The target is a DinB-like domain-containing protein from a Saprospirales bacterium.

Target sequence: MLLPFEAIIVNRRIFLSMLENYSLEQLNFIPKGYSNNIFWNIAHSVASMQLLVYSLSNSNWRIPKEIVKGYRNGTRPDRLYTQEEVDAVKSILVSSAEQCEKDYNDGYFGDYKGFSTATGFDMNSIEDAINFNLYHEGLHMGYILAIKRFLADIV

Starting minibinder: MSEKDKKFLQEMAEVAQAHIKFGNETSAEYEELKKNGEDLTEFEARVEKGAEKLDKAFEEIEKKI

Co-folded model of the target and the binder:
Amino acid sequence: MLLPFEAIIVNRRIFLSMLENYSLEQLNFIPKGYSNNIFWNIAHSVASMQLLVYSLSNSNWRIPKEIVKGYRNGTRPDRLYTQEEVDAVKSILVSSAEQCEKDYNDGYFGDYKGFSTATGFDMNSIEDAINFNLYHEGLHMGYILAIKRFLADIV
Amino acid sequence: MSEKDKKFLQEMAEVAQAHIKFGNETSAEYEELKKNGEDLTEFEARVEKGAEKLDKAFEEIEKKI
């Protein structure tokens, strides 16, 4: 079975390009009507993979716990993010997806716990989680692409 | 993968596509209004309301994750 690691890694390279090419002010910008910014969406995508794939498979995270806890579901940008925080995410953005593929191929993941129907999607295997993760990163990419249109001329 | 699961993935893709479409359309209209020297007040109010609706749709999906 082919899993979507190539597509996930392509998404991570696109996210990395955004972190490299936008200023700290642009990354922190929350357009009127929106609840978050470009940086949070990227960092949240990284944190969410650890929760969906590693936590629910009884497996240790492969990135620093402060990144997982700082950007997981339930967080929001309630302060300006620093360049140091941006740099920390940049440093593991692509490698965390590559490590996930390696961990899958190496049999690192434990028994998958299954995700309840209360979430609207039933994840019953590690493969389900990896497939879901691609769509979840796509959701955040769509939001980022909308925010992006406000950057050049919002004042 | 159940039909329920496929429908949820489709909903996620549709919300992402709606955000992309919204960004493209508002950006195009903004550039036209600026080029013509037109007042932006009503346009900006519509964009803010549209953004609020899409943000709510995003948040509703995110709650299910």
């Amino acid at each position: 079975m082919l899993l979507p690691f190539e597509a996930i890694i392509v998404n991570r390279r696109i996210f990395l390009s955004m972190l490299e090419n936008y200023s700290l002010e642009q990354l922190n910008f929350i357009p009127k009507g929106y609840s978050n910014n470009i940086f949070w969406n990227i960092a949240h995508s990284v944190a969410s993979m650890q929760l969906l794939v590693y936590s629910l498979s009884n497996s240790n995270w492969r990135i620093p716990k402060e990144i997982v806890k700082g950007y997981r579901n339930g967080t929001r940008p309630d302060r300006l993010y620093t360049q140091e925080e941006v740099d920390a995410v940049k440093s593991i953005l692509v490698s965390s997806a590559e490590q996930c593929e390696k961990d899958y191929n190496d049999g690192y993941f434990g028994d998958y716990k299954g995700f309840s129907t209360a979430t609207g999607f039933d994840m019953n295997s590690i493969e389900d989680a990896i497939n879901f993760n691609l769509y979840h990163e796509g959701l955040h990419m769509g939001y980022i692409l909308a925010i992006k249109r406000f950057l050049a001329d919002i004042v | 993968m159940s039909e329920k699961d496929k429908k949820f993935l489709q909903e996620m893709a549709e919300v992402a596509q709606a955000h992309i479409k919204f960004g493209n359309e508002t950006s195009a209209e903004y550039e036209e209004l600026k080029k013509n020297g037109e007042d932006l007040t009503e346009f900006e109010a519509r964009v803010e309301k549209g953004a609020e609706k899409l943000d709510k749709a995003f948040e509703e999906i995110e709650k299910k994750i």

All structures and changes in binding described here were computed, not measured.

The first variant put lysine in place of the binder's Phe58, which lay in its second helix against the target's Leu139, His140 and Tyr143. Predicted affinity was lower, and the starting design was kept. The complex could not be modelled with confidence, but a charged side chain probably suits this largely nonpolar patch poorly.

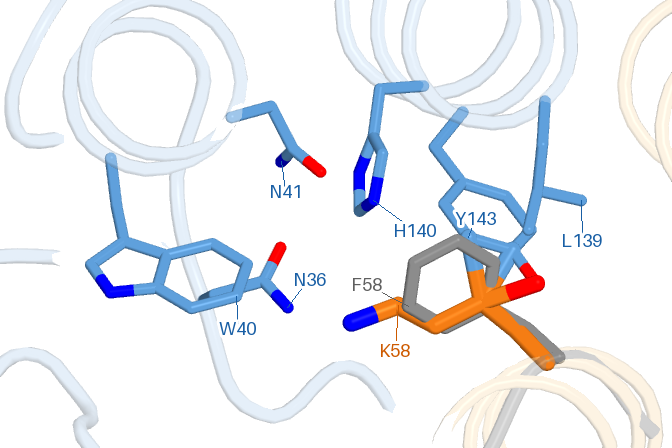
Lysine in place of Phe58 near the target's Leu139, His140 and Tyr143, with the old side chain gray, the new one orange and target residues blue. In every panel, a dashed line is a polar contact in that particular model; some don't hold up in repeat predictions, and the text doesn't count them.

Next came asparagine in place of Asp5 and methionine in place of Leu9, in the first helix. Asp5 had touched the target's Phe121 and Asp122, and Leu9 its Phe121, Phe132 and Tyr135. The pair greatly improved predicted binding and was carried forward. Asn5 kept a hydrogen bond to the backbone of Asp122 without bringing a negative charge beside it, while Met9 lay against Phe132 and Tyr135. Relief of repulsion is a plausible reason, though neither substitution was tested alone.

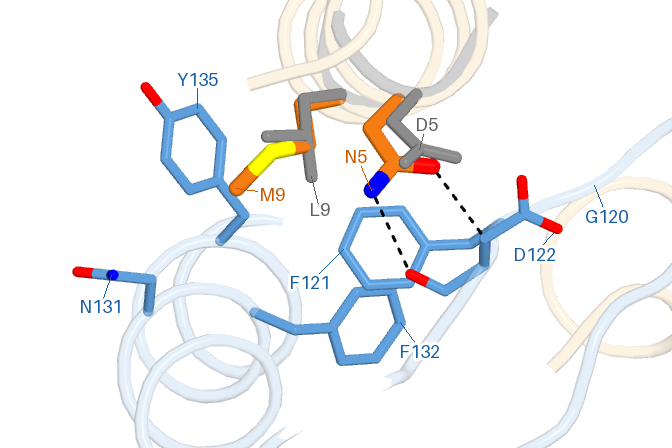
Asparagine at 5 and methionine at 9, with the target's Phe121, Asp122, Phe132 and Tyr135.

Leucine was then tried in place of His19, which rested on the target's Gly142, Tyr143 and Ala146. This was a large improvement for modelled binding and joined the design. Leucine touched the same residues, so its shape may simply fit this stretch of target helix better than a histidine ring.

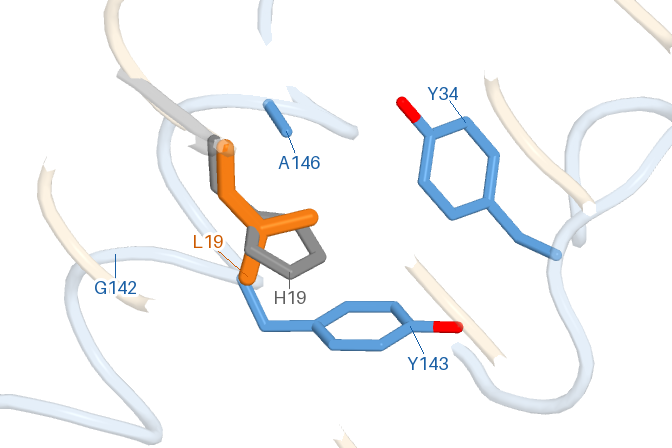
Leucine in place of His19, with the target's Gly142, Tyr143 and Ala146.

The following variant had leucine in place of Phe8, which touched the target's Gly120, Phe121 and Phe132, and asparagine in place of Glu59, which hydrogen-bonded to its Ser35. The predicted consequence was stronger binding, making this the best design so far. Leu8 retained Gly120 and Phe132, Asn59 retained the hydrogen bond, and the binder's Ala13 now reached the target's Tyr135. A smaller residue at 8 may let the helix settle better, but either substitution could be responsible.

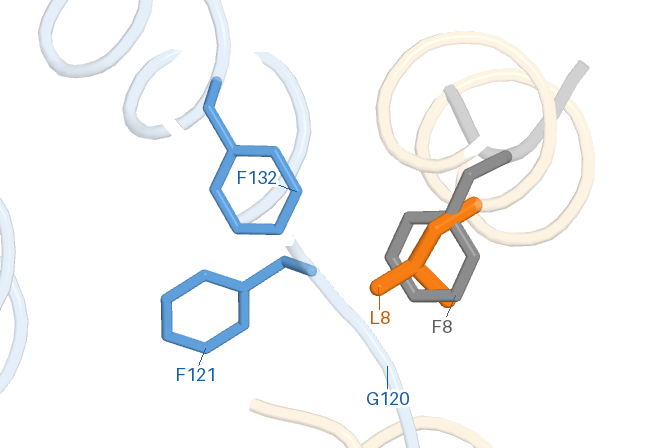
Leucine in place of Phe8, with the target's Gly120, Phe121 and Phe132.

Lysine in place of Met12 was paired with alanine in place of Lys64. Met12 had nestled among the target's Phe132, Tyr135, His136 and Leu139, and Lys64 had touched its Thr119 and Gly120. What came out was a steep decline in predicted binding, and both were dropped. Lys12 held on to Tyr135 alone, while Ala64 met the target's Ala118 and Thr119. I suspect the loss of nonpolar packing at 12, though the pairing leaves that open.

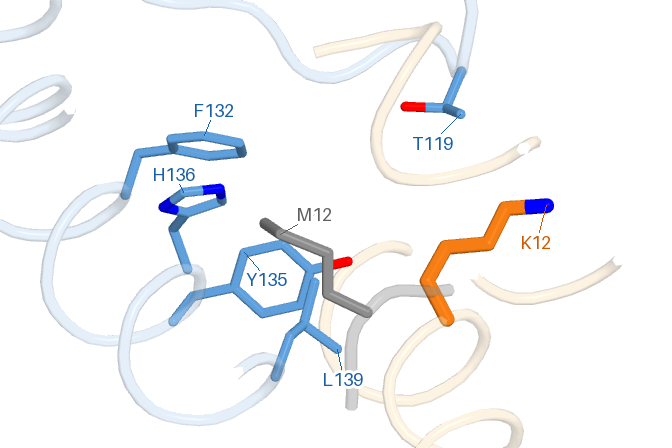
Lysine in place of Met12, with the target's Phe132, Tyr135, His136 and Leu139.

Leucine went in place of Ala13, a first-helix residue touching the target's Tyr135. Computed binding remained comparable, so alanine stayed. The leucine made no consistent contact with the target, suggesting that its extra bulk had little to press against.

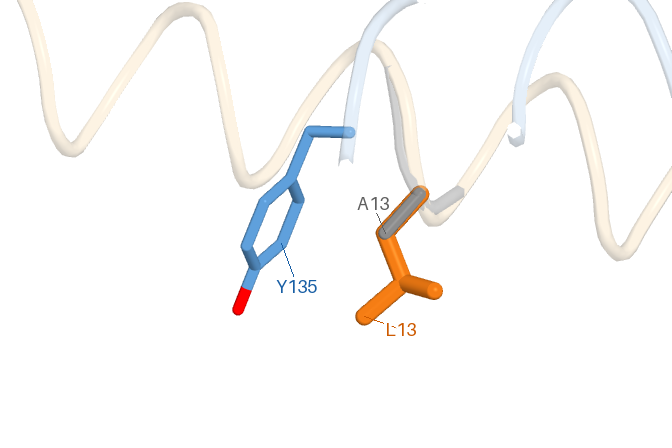
Leucine in place of Ala13, with the target's Tyr135.

In the second helix, leucine in place of Glu52 came with glutamate in place of Asp55. Glu52 had touched the target's Gly33, while Asp55 lay against its Tyr34 and hydrogen-bonded to Tyr143 and to both the backbone and side chain of Ser35. Predicted affinity was much lower, and the variant was set aside. Leu52 only grazed Gly33, and Glu55 kept only the Ser35 contact, without the backbone bond. Glutamate may be too long for this network despite having the same charge.

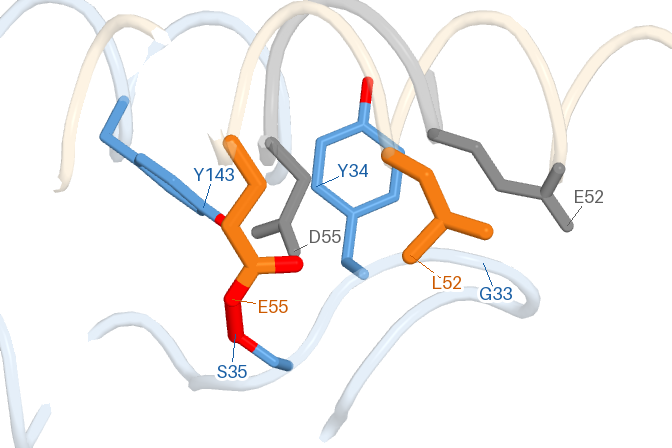
Leucine at 52 and glutamate at 55, with the target's Gly33, Tyr34, Ser35 and Tyr143.

Another variant put isoleucine in place of Phe58, which by now contacted the target's Trp40 as well as Leu139, His140 and Tyr143. This sharply reduced modelled binding, so phenylalanine stayed. Isoleucine reached only Leu139 and Tyr143. Taken with the lysine result, this suggests that being nonpolar is not enough and the site needs the reach of a broad ring.

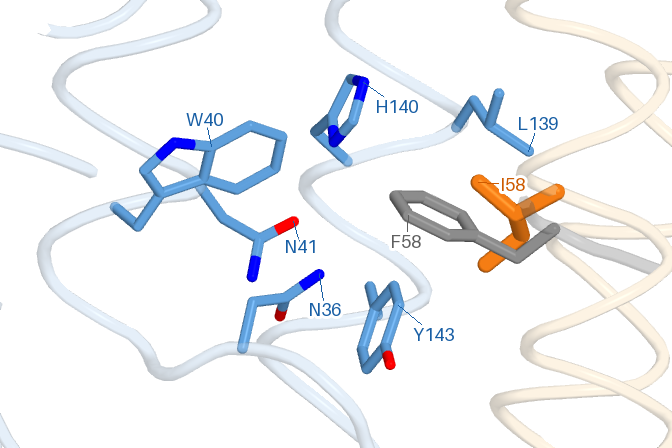
Isoleucine in place of Phe58, with the target's Trp40, Leu139, His140 and Tyr143.

Tyrosine was tried in place of Leu8, which sat against the target's Gly120 and Phe132. It was a setback for predicted binding and was not kept. Tyr8 added a contact with the target's Phe121, but the binder's Met9 lost Phe132 and its Ala13 lost Tyr135. A ring here may nudge the rest of the helix out of position, which would also fit the earlier gain when Phe8 was replaced.

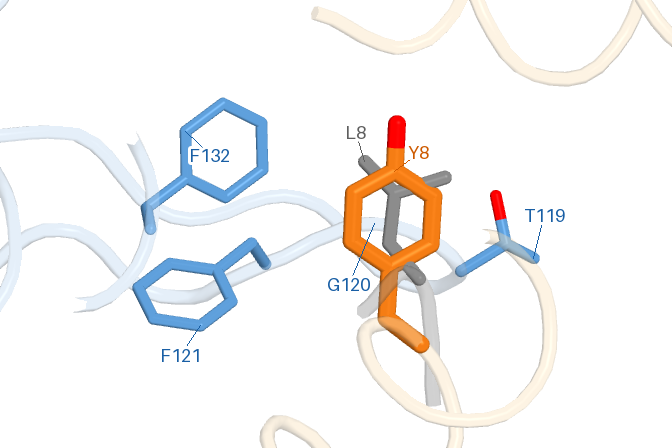
Tyrosine in place of Leu8, with the target's Gly120, Phe121 and Phe132.

Leucine in place of Ala13 was then combined with asparagine in place of Leu19. The old residues had touched the target's Tyr135 and its Gly142, Tyr143 and Ala146, respectively. The computed result was preserved binding, and the best design so far stood. Leu13 touched Tyr135 this time, while Asn19 kept Tyr143 and Ala146 and hydrogen-bonded to the target's Tyr34. That bond may offset lost packing, and compact size may matter more at 19 than nonpolar character.

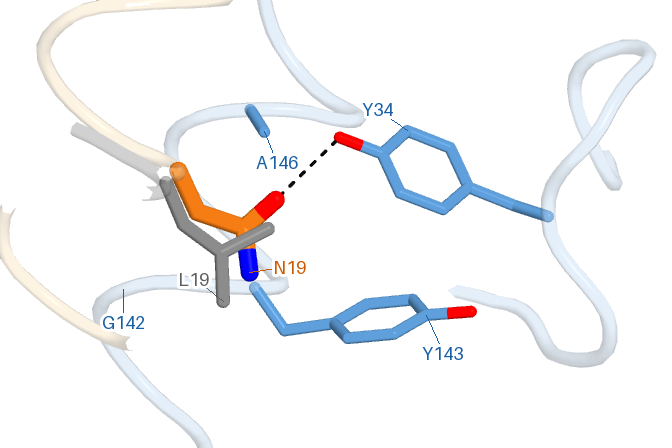
Asparagine in place of Leu19, with the target's Tyr34, Gly142, Tyr143 and Ala146.

The next pair was alanine in place of Gly23, which skimmed the target's Ala146 and Arg149, and lysine in place of Glu62, which hydrogen-bonded to its His44, His136 and His140. Predicted binding declined, and neither was adopted. Ala23 rested on Ala146, and Lys62 was still modelled bonding to those histidines, plus the target's Asn73. The contacts do not readily explain the decline, although the histidine cluster may prefer an acid.

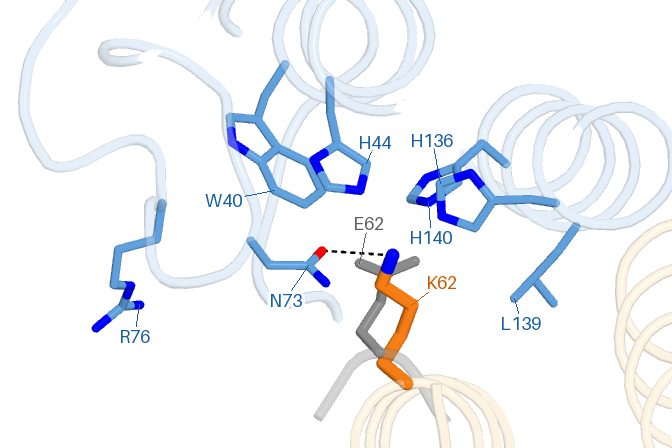
Lysine in place of Glu62, with the target's His44, Asn73, His136 and His140.

Tyrosine in place of Val47 was tested with alanine in place of Asp55. Val47 had leaned on the target's Phe150, and Asp55 had bridged its Ser35 and Tyr143. Modelled binding deteriorated badly, and the pair was discarded. No reliable bound arrangement emerged. Alanine cannot make aspartate's side-chain hydrogen bonds, but crowding by Tyr47 could also have contributed.

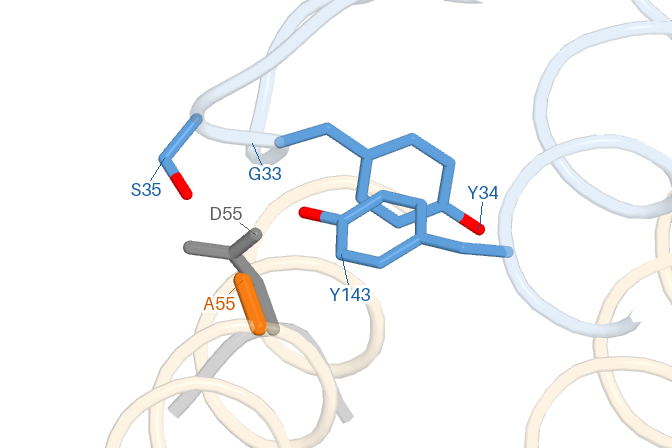
Alanine in place of Asp55, with the target's Tyr34, Ser35 and Tyr143.

Near the binder's N-terminus, alanine went in place of Ser2, which hydrogen-bonded to the backbone of the target's Asp122. Predicted affinity was lower, so serine was retained. Ala2 only brushed the target's Asp122 and Asn124, and the missing hydroxyl is the likely cause.

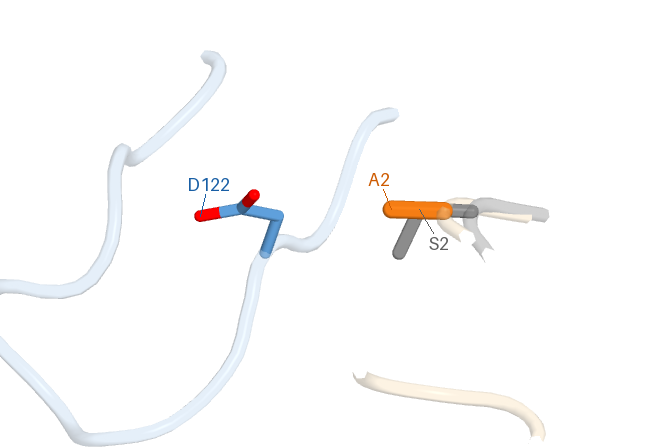
Alanine in place of Ser2, with the target's Asp122.

Aspartate was then put in place of both Ser27, which touched the target's Arg149, and Glu62, the partner of its His44, His136 and His140. This reduced computed binding and was not carried forward. Asp27 formed a salt bridge with Arg149, but Asp62 hardly reached the histidines. The shorter acid probably gave up more than the salt bridge supplied.

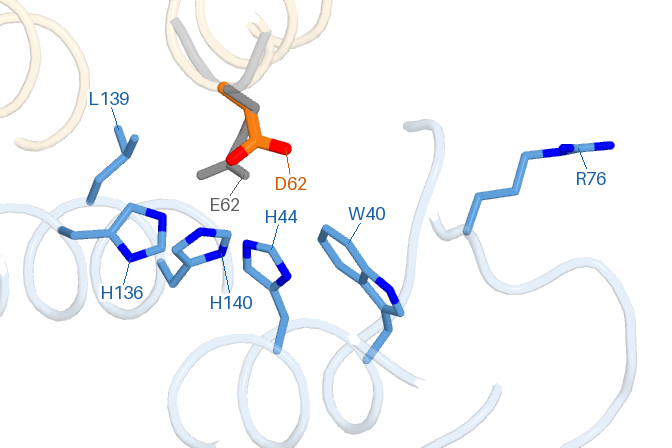
Aspartate in place of Glu62, with the target's His44, His136 and His140.

Glutamine was tried in place of Glu52, beside the target's Gly33. It was a neutral change for predicted binding, and glutamate stayed. Gln52 kept the contact and added a hydrogen bond between its own backbone and that of Gly33. The negative charge at this position appears dispensable.

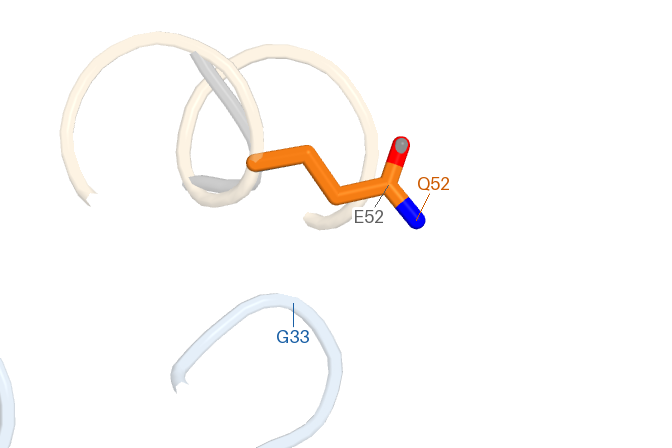
Glutamine in place of Glu52, with the target's Gly33.

Methionine went in place of Phe22, a first-helix residue in only glancing contact with the target's Tyr34. The predicted consequence was weaker binding, so Phe22 remained. Met22 was just as peripheral, though the binder's Ala13 lost the target's Tyr135. The local contacts offer no explanation, and the ring may instead support the binder's own fold.

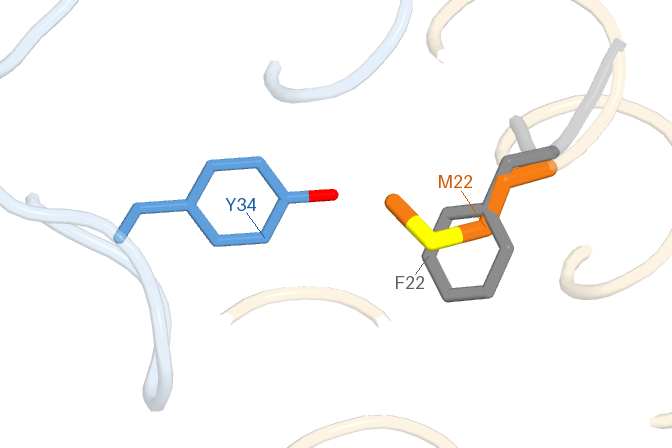
Methionine in place of Phe22, with the target's Tyr34.

Glutamine in place of Glu52, next to the target's Gly33, was also paired with tyrosine in place of Asp55, the hydrogen-bond partner of its Ser35 and Tyr143. The result was a large decline in predicted binding, and the pair was rejected. The binder could not be placed with confidence. Since Gln52 alone had been neutral, the likely cause is Tyr55, a bulky ring where a short acid had fitted.

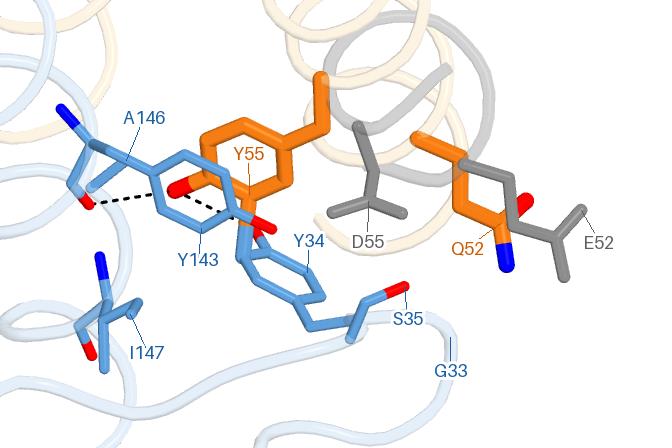
Glutamine at 52 and tyrosine at 55, with the target's Gly33, Tyr34, Ser35 and Tyr143.

The best design overall was therefore the fourth variant, carrying Asn5, Leu8, Met9, Leu19 and Asn59. Its interface was modelled with confidence, and it was predicted to bind far better than the starting design.

Final sequence: MSEKNKKLMQEMAEVAQALIKFGNETSAEYEELKKNGEDLTEFEARVEKGAEKLDKAFNEIEKKI

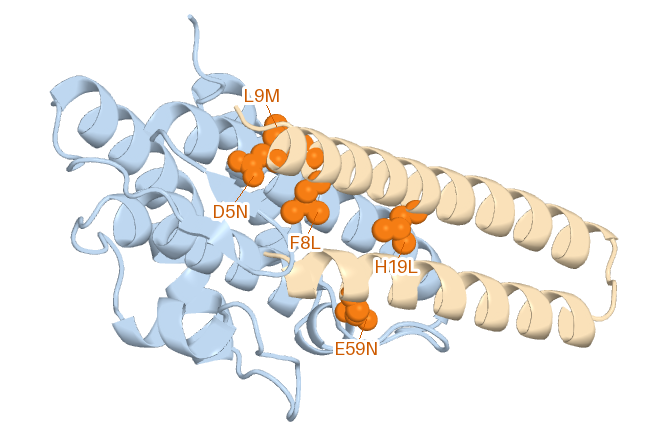
The whole final complex, with the target pale blue, the binder pale orange and side chains that differ from the start as orange spheres.

For this target, the predictions favor nonpolar packing along the helix that holds its Phe132, Tyr135, Leu139 and Tyr143. On the binder, that means phenylalanine at 58, leucine at 8, probably methionine at 9 and 12, and a compact residue such as leucine or asparagine at 19.

They also favor polar groups of the right length: Asp55 for the target's Ser35 and Tyr143, and Glu62 for its histidine cluster, although both were only changed alongside other positions. Beside the target's Asp122, they favor Ser2 and probably a neutral residue at binder position 5.

The models argue against lysine at binder positions 12, 58 or 62, a ring at 8, shortening Glu62, and replacing Ser2, Phe22, Asp55 or Phe58. Leucine at 13 and glutamine at 52 were tolerated, with no predicted gain.